The starting design is a 71-residue minibinder set against the glucose-specific phosphotransferase enzyme IIA component from Actinomycetes. All structures and binding outcomes here are model predictions, not measurements.

Target sequence: MLDLLRKWKRQIVGETHMEPHVAHEALYRPVQGRAVDITEVPDPVFAQKIMGDGFAVLPDEGVFRAPVAGELVLVAETMHAFAIRTDAGAEVLVHIGIDTVGLKGEGFTAHAQAGRWVQAGEPIISCDLRSQEAKVPSMITPVVVTNGDRFTMTGRNLSAANDGAVAVIVSN

Starting design: MSEKEKKYEEEAKEAFEEGKRILKELGYEVEQDGNSMTVSLKLDGKDLEITVPQEDAIILDKLLNFVMKNQ

Predicted starting complex, target first:
């Protein structure tokens, strides 16, 4: 049983043995909307940073894009989340909405598959935002660094323009 | 339901049941409500209830890592 969790975890965390190098990775919002502090997410697993440090976006549209360049290491089967591993090894999870796993992929469309390199701004998952909003508590979208023991989010600018960096990821 | 969807659901259910077993063995209070479990824990002196939906194995994995790190 732990082998299933370990297999899935390897897809998110990776198995690199390379030494980390110094990184300054600009982190963009994955979707147009208002960037807010992670503590404003109405789910304690995100707000209390159990998933990692981050920010969240209250979306204005339904096109969710890569917030950073890297390998797309996860597209959830229910298309409610995706994760990217940067060249420096930082792992960034985008979790689209709250309780959206329960939609079982209905209303979502994937535009990329795991295993390939993506650029910042590249569409990964889309949905009809108004339709999904009617079915879940919130479409607020956390963006978290899941390997905080190796990487720190800093330089936050929640008022950045839509094409501006919201934060910077640096190596510890 | 497609073969891919059936396999995902079976794997998610297996992970969910194993995660519940592990949390109970570690001494956490776990209540199941339909297709979710709620785990009671303390963080920084606050009582928290963390809800893990059966099909969201991403949340389950991070929660398990979090609680094992704090043992």
């Amino acid at each position: 049983m732990l082998d299933l969790l370990r297999k899935w975890k390897r897809q998110i965390v990776g198995e690199t043995h390379m030494e980390p190098h110094v990184a300054h990775e600009a982190l963009y919002r994955p979707v147009q909307g208002r960037a807010v502090d992670i503590t404003e997410v109405p789910d304690p697993v995100f707000a209390q940073k159990i998933m990692g440090d981050g920010f969240a976006v209250l979306p204005d549209e339904g096109v969710f894009r890569a917030p950073v360049a890297g390998e797309l290491v996860l597209v959830a089967e229910t298309m409610h989340a995706f994760a990217i591993r940067t060249d420096a090894g930082a792992e960034v999870l985008v979790h689209i909405g709250i309780d959206t796993v329960g939609l079982k992929g209905e209303g979502f469309t994937a535009h990329a598959q795991a295993g390939r390199w993506v650029q910042a701004g590249e569409p990964i998952i889309s949905c009809d935002l108004r339709s999904q909003e009617a079915k879940v508590p919130s479409m607020i979208t956390p963006v978290v660094v899941t390997n905080g023991d190796r990487f720190t989010m800093t330089g936050r600018n929640l008022s950045a323009a839509n094409d501006g960096a919201v934060a910077v990821i640096v190596s510890n | 339901m497609s073969e891919k969807e059936k396999k995902y659901e079976e794997e998610a259910k297996e992970a969910f049941e194993e995660g519940k077993r592990i949390l109970k063995e570690l001494g956490y209070e776990v209540e199941q409500d339909g297709n979710s479990m709620t785990v009671s824990l303390k963080l920084d002196g606050k009582d928290l209830e963390i809800t893990v939906p059966q099909e969201d194995a991403i949340i389950l994995d991070k929660l398990l890592n979090f609680v094992m790190k704090n043992q």

The binder's helix 1 runs past target E77, K104 and the N-terminus, while strand 3 lies along target P44, V45, Q48, I50 and V101. The following loop reaches target H80, H95 and K104, and helix 2 covers a largely hydrophobic surface. Each design is compared with the reference, the best design so far, whose mutations it inherits.

## Design 1: D61->S

Binder D61, in helix 2, rests against target W8. With serine, the design scores below the reference and is dropped. The model cannot place it reliably, so the structural cause is unclear.

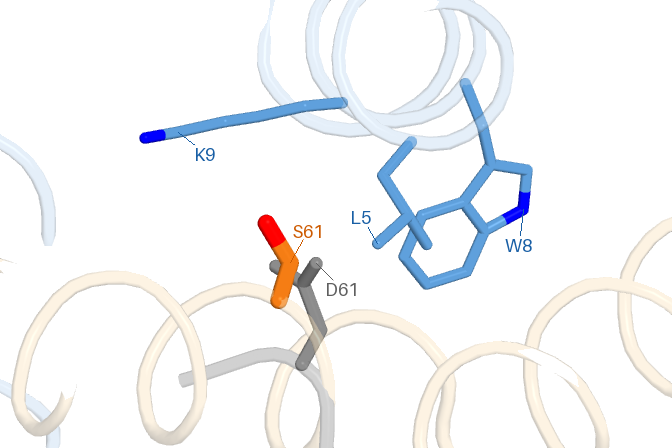
D61->S near target L5, W8 and K9, with the old side chain gray, the new one orange and target residues blue. Only one of the repeated predictions is pictured each time, with dashes for its possible hydrogen bonds; a bond that most other predictions lack is treated as absent in the text.

## Design 2: A15->W

Binder A15, in helix 1, grazes target M1 and L4. Tryptophan leaves the ranking essentially unchanged and is not kept. Its ring reaches target L2 and L5, but this hydrophobic contact apparently adds little.

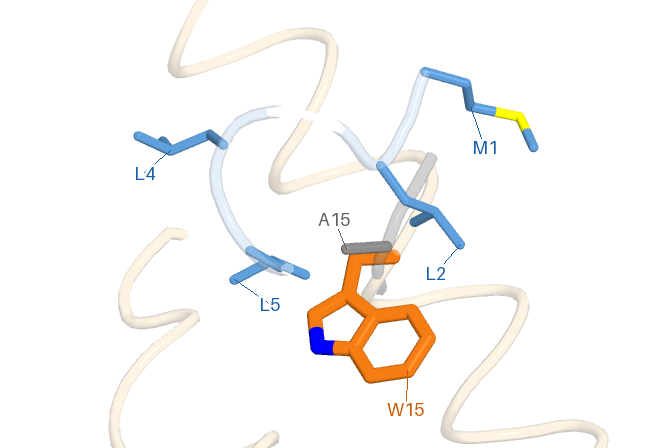
A15->W beside target M1, L2, L4 and L5.

## Design 3: P53->H

Binder P53, in strand 3, touches target V101. The histidine design ranks better and becomes the reference. H53 keeps that contact, while binder D61 gains a salt bridge to target K9. Replacing the rigid proline may let the binder settle differently.

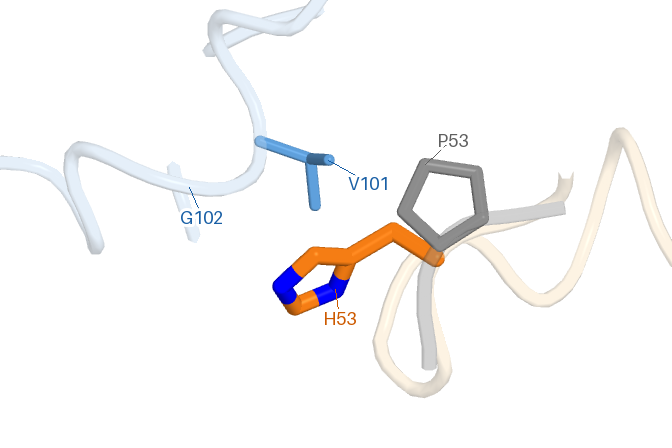
P53->H beside target V101 and G102.

## Design 4: I50->V + E55->S

Binder I50, in strand 3, nestles against target P44, V45 and I50, and loop residue E55 pairs with target K104. By the model, this design is far less likely to bind, and it is discarded. V50 retains only V45, and S55 merely brushes V101 and K104. Lost hydrophobic contact, the lost salt bridge or both could be responsible.

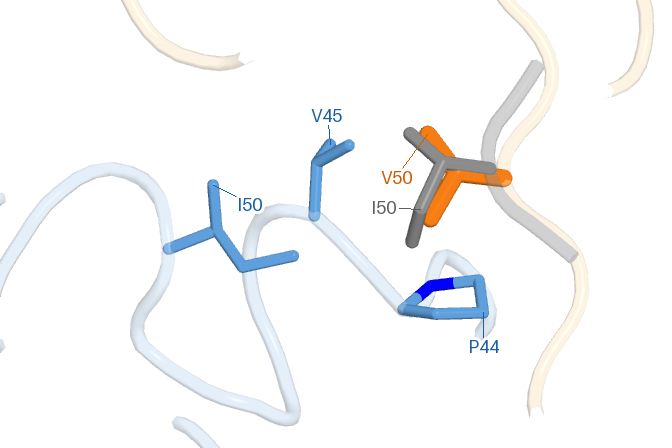
I50->V facing target P44, V45 and I50.

## Design 5: E5->R

Binder E5, in helix 1, has no lasting contact with the target. Arginine scores above the reference and is carried forward. It hydrogen-bonds to the backbone of target E77 and K104, plausibly because its long side chain brings donors within reach of their carbonyls.

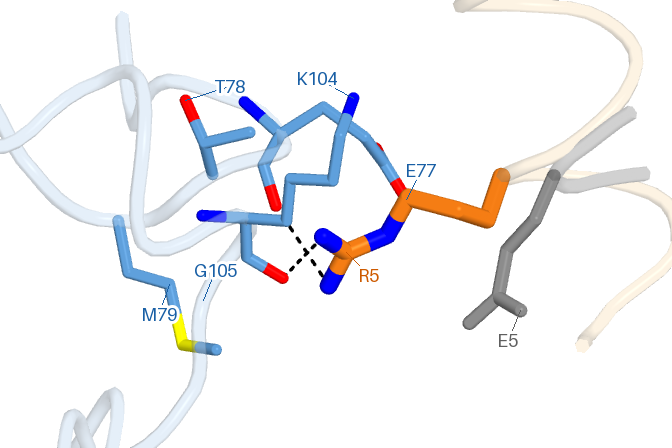
E5->R near target E77, T78, M79, K104 and G105.

## Design 6: E18->W

Binder E18, in helix 1, lies against target M1. The mutation ranks far worse and is rejected. W18 contacts target L2 instead, and binder R5 now sits near the like-charged target K104. The bulky ring may shift the helix unfavorably.

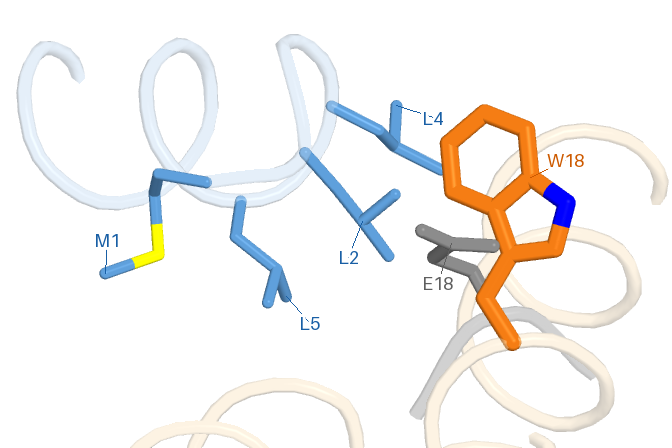
E18->W near target M1, L2, L4 and L5.

## Design 7: E55->L + K62->Q

Binder E55 forms a salt bridge with target K104. Binder K62, in helix 2, touches target M51 and hydrogen-bonds to the T146 backbone. Together the mutations rank better, giving a new reference. L55 leans on K104, Q62 keeps the lysine's interactions while fitting against T146, and binder I59 reaches target H95. Neutral side chains may suit these sites, though neither mutation can be credited alone.

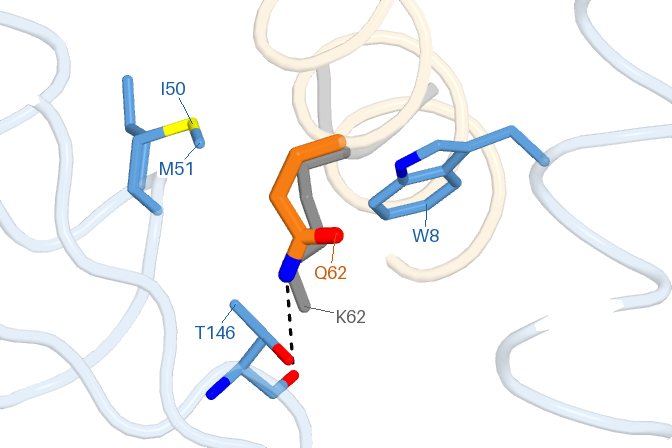
K62->Q among target W8, I50, M51 and T146.

## Design 8: I50->Y

Binder I50 sits against target P44, V45 and I50. Tyrosine scores far below the reference, so isoleucine stays. Y50 keeps these partners and adds Q48, so the contacts alone do not explain the drop. Together with the valine design, this suggests a site sensitive to size and shape.

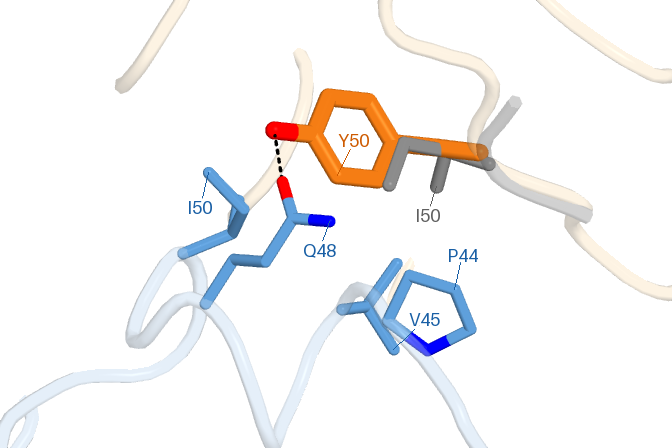
I50->Y against target P44, V45, Q48 and I50.

## Design 9: E49->F

Binder E49, in strand 3, only skims target P44. The ranking holds level, and the reference stands. F49 is similarly peripheral, which probably leaves its ring little target surface to bury.

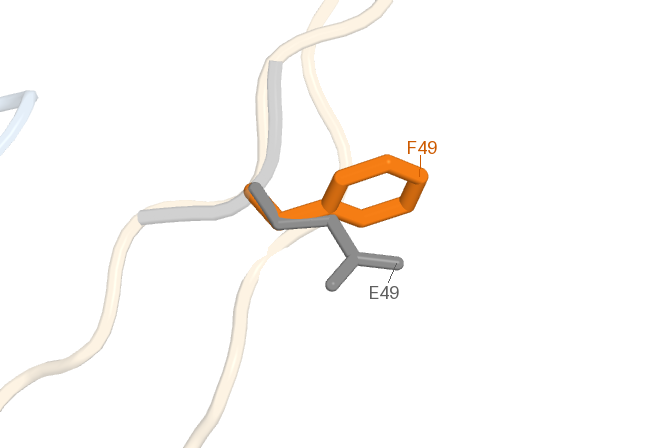
E49->F, with no target residue close enough to be drawn.

## Design 10: D56->V

Binder D56, in the loop, hydrogen-bonds to target H80 and H95 and touches V101. Valine makes the design far less likely to bind, by the model, and is dropped. No dependable placement emerges. Valine's side chain cannot hydrogen-bond, so it probably leaves the histidines without a partner.

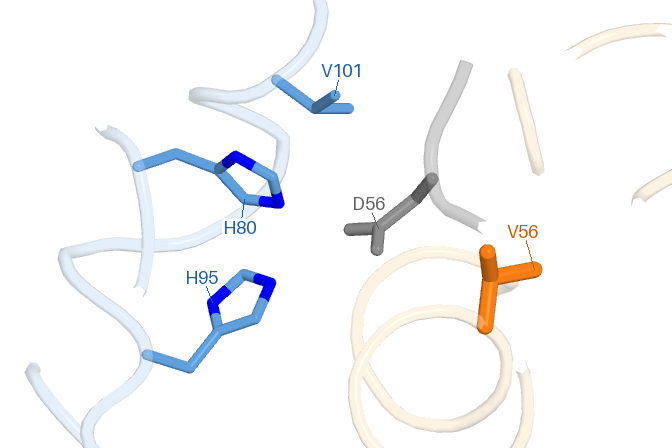
D56->V, laid onto the earlier design's pose, with target H80, H95 and V101.

## Design 11: E9->Q + I58->L

Binder E9, in helix 1, contacts target K104, while I58, in helix 2, meets target W8, L74 and L93. The pair ranks far worse and is set aside. Q9 hardly reaches K104, L58 retains only L74, and binder D56 and I59 fit less closely against the target histidines. Leucine's different branching may fit poorly, but losing the charge near K104 could also matter.

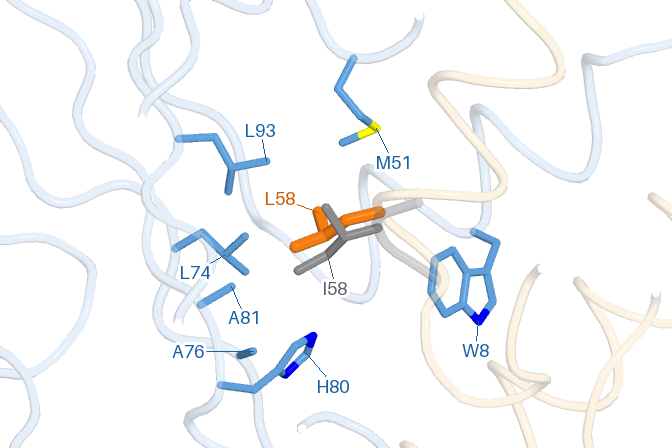
I58->L among target W8, M51, L74, A76, H80, A81 and L93.

## Design 12: R5->E

Binder R5 lies along target E77 in the current reference. Restoring glutamate scores about the same, and arginine is retained. E5 makes only glancing contact with E77, so arginine's earlier advantage may depend on the surrounding sequence.

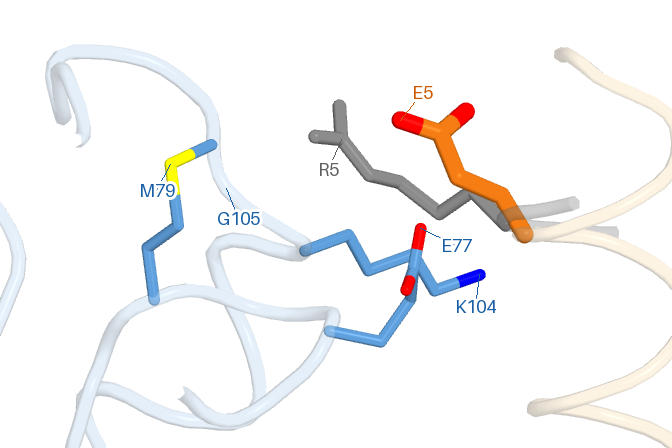
R5->E near target E77, M79, K104 and G105.

## Design 13: E14->K

Binder E14, in helix 1, now holds no persistent target contact. Reversing its charge makes no clear difference to the ranking and is not adopted. K14 just brushes target M1, apparently finding no charged partner.

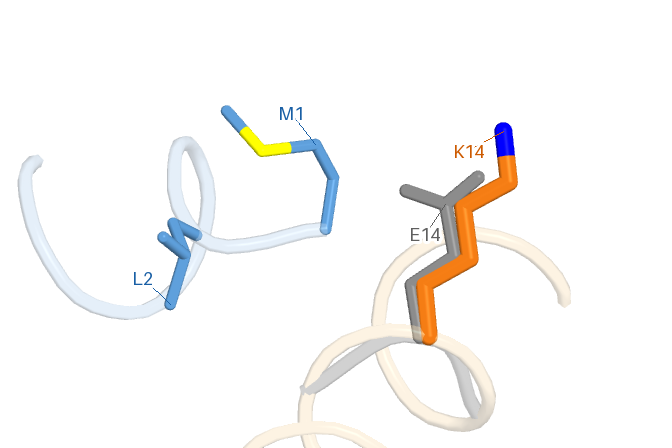
E14->K near target M1 and L2.

## Design 14: K69->Q

Binder K69, near the end of helix 2, lightly touches target D149. Glutamine ranks alongside the reference, which stays. Q69 loses that contact, suggesting that the charge pairing contributes little.

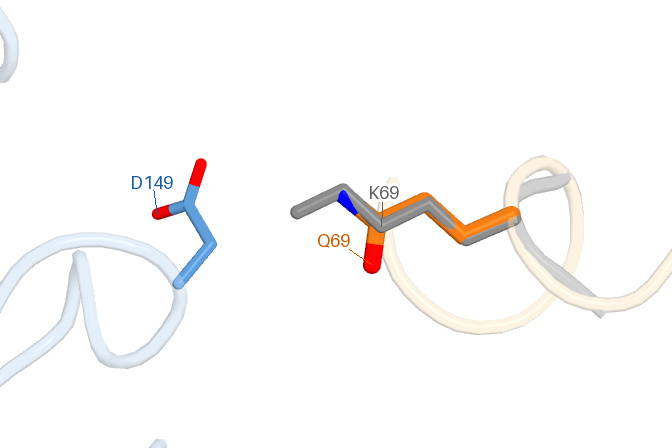
K69->Q near target D149.

## Design 15: K69->L

The same binder lysine, at the fringe of target D149, becomes hydrophobic. The design scores on a par with the reference and is not kept. L69 also finds no stable partner, so the position probably lies outside the interface proper.

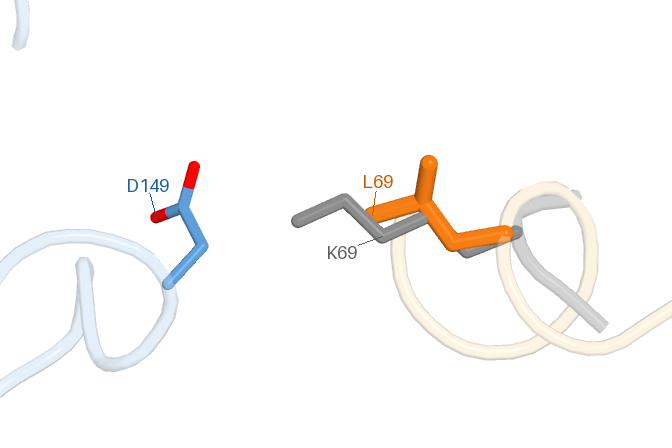
K69->L near target D149.

## Design 16: K4->E + F66->I

Binder K4, in helix 1, contacts target E77, and F66, in helix 2, covers target I50. This design ranks far worse and is discarded. E4 places a negative charge beside E77, while I66 scarcely reaches I50. Binder I59 and Q62 also loosen against target H95 and T146, respectively. Repulsion and reduced hydrophobic contact are both plausible causes.

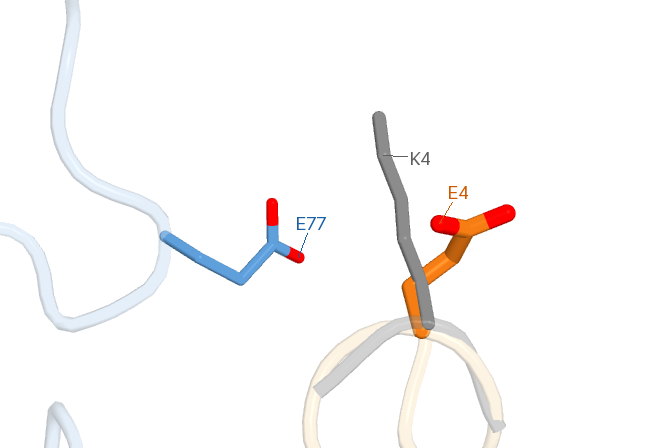
K4->E beside target E77.

## Design 17: L48->F + F66->K

Binder L48, in strand 3, touches target Q48, and F66 rests on target I50. The result scores below the reference and is dropped. Both replacements keep their partners, but binder I59 and Q62 again loosen against H95 and T146. Losing the ring at 66 may explain both this design and the previous one, though neither isolates it.

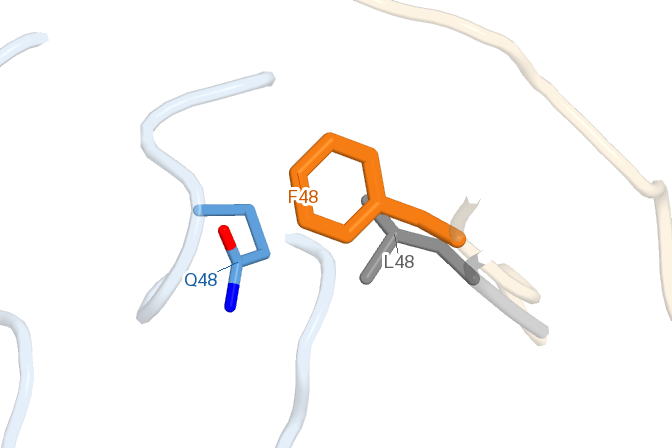
L48->F beside target Q48.

## Design 18: D56->E

Binder D56 hydrogen-bonds to target H80 and H95 and contacts V101. With glutamate, the design is more likely to bind, by the model, and becomes the reference. E56 preserves these interactions and lies more closely against H95. Binder L55 shifts from target K104 to V101, and I59 gives up its H95 contact. The extra methylene probably improves the fit while retaining the carboxylate that valine lacked.

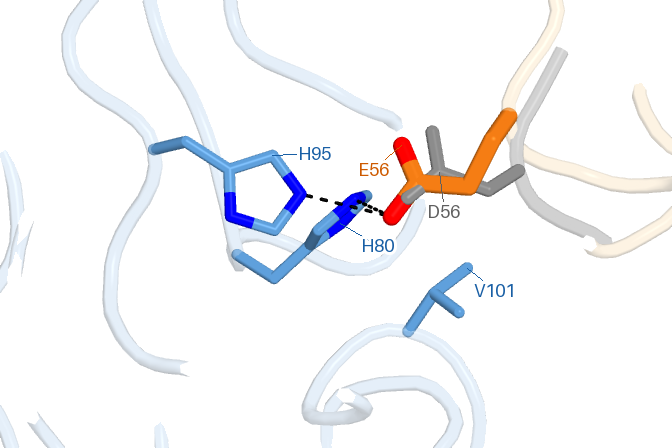
D56->E with target H80, H95 and V101.

## What the target wants

The best design carries E5->R + P53->H + E55->L + D56->E + K62->Q. It ranks far better than the start, and its interface is predicted with confidence.

Final design: MSEKRKKYEEEAKEAFEEGKRILKELGYEVEQDGNSMTVSLKLDGKDLEITVHQLEAIILDQLLNFVMKNQ

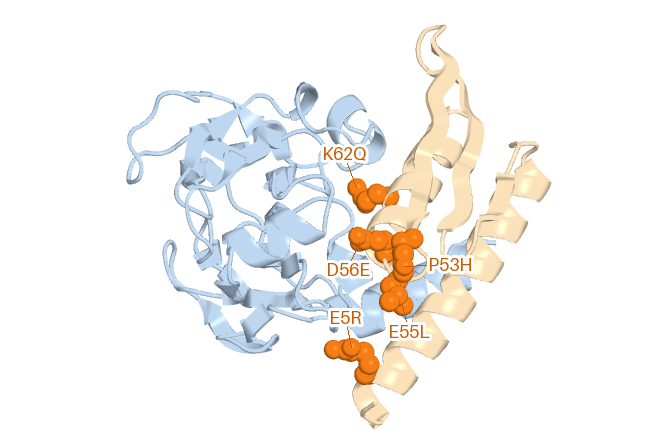
The final complex, with the target pale blue, the binder pale orange and side chains that differ from the start as orange spheres.

The predictions favor a carboxylate at binder position 56, preferably glutamate, facing target H80 and H95. Hydrophobic residues surround it: binder I50 against target P44, V45 and I50; I58 against L74 and L93; I59 against V45, F46 and M51; and F66 against I50. Isoleucine at 50 clearly beats tyrosine, whereas support for I58 and F66 comes only from paired mutations, and position 59 is untested.

Around this core, the model prefers binder H53 beside target V101, the neutral pair L55 and Q62, and aspartate over serine at 61, near target K9. Binder K4 and R5 complement target E77, although arginine appears dispensable. The substitutions tried at binder positions 14, 15, 49 and 69 make little difference. The predictions argue against valine at 56, aromatic bulk at 18 or 50 and, less certainly, an acid at 4.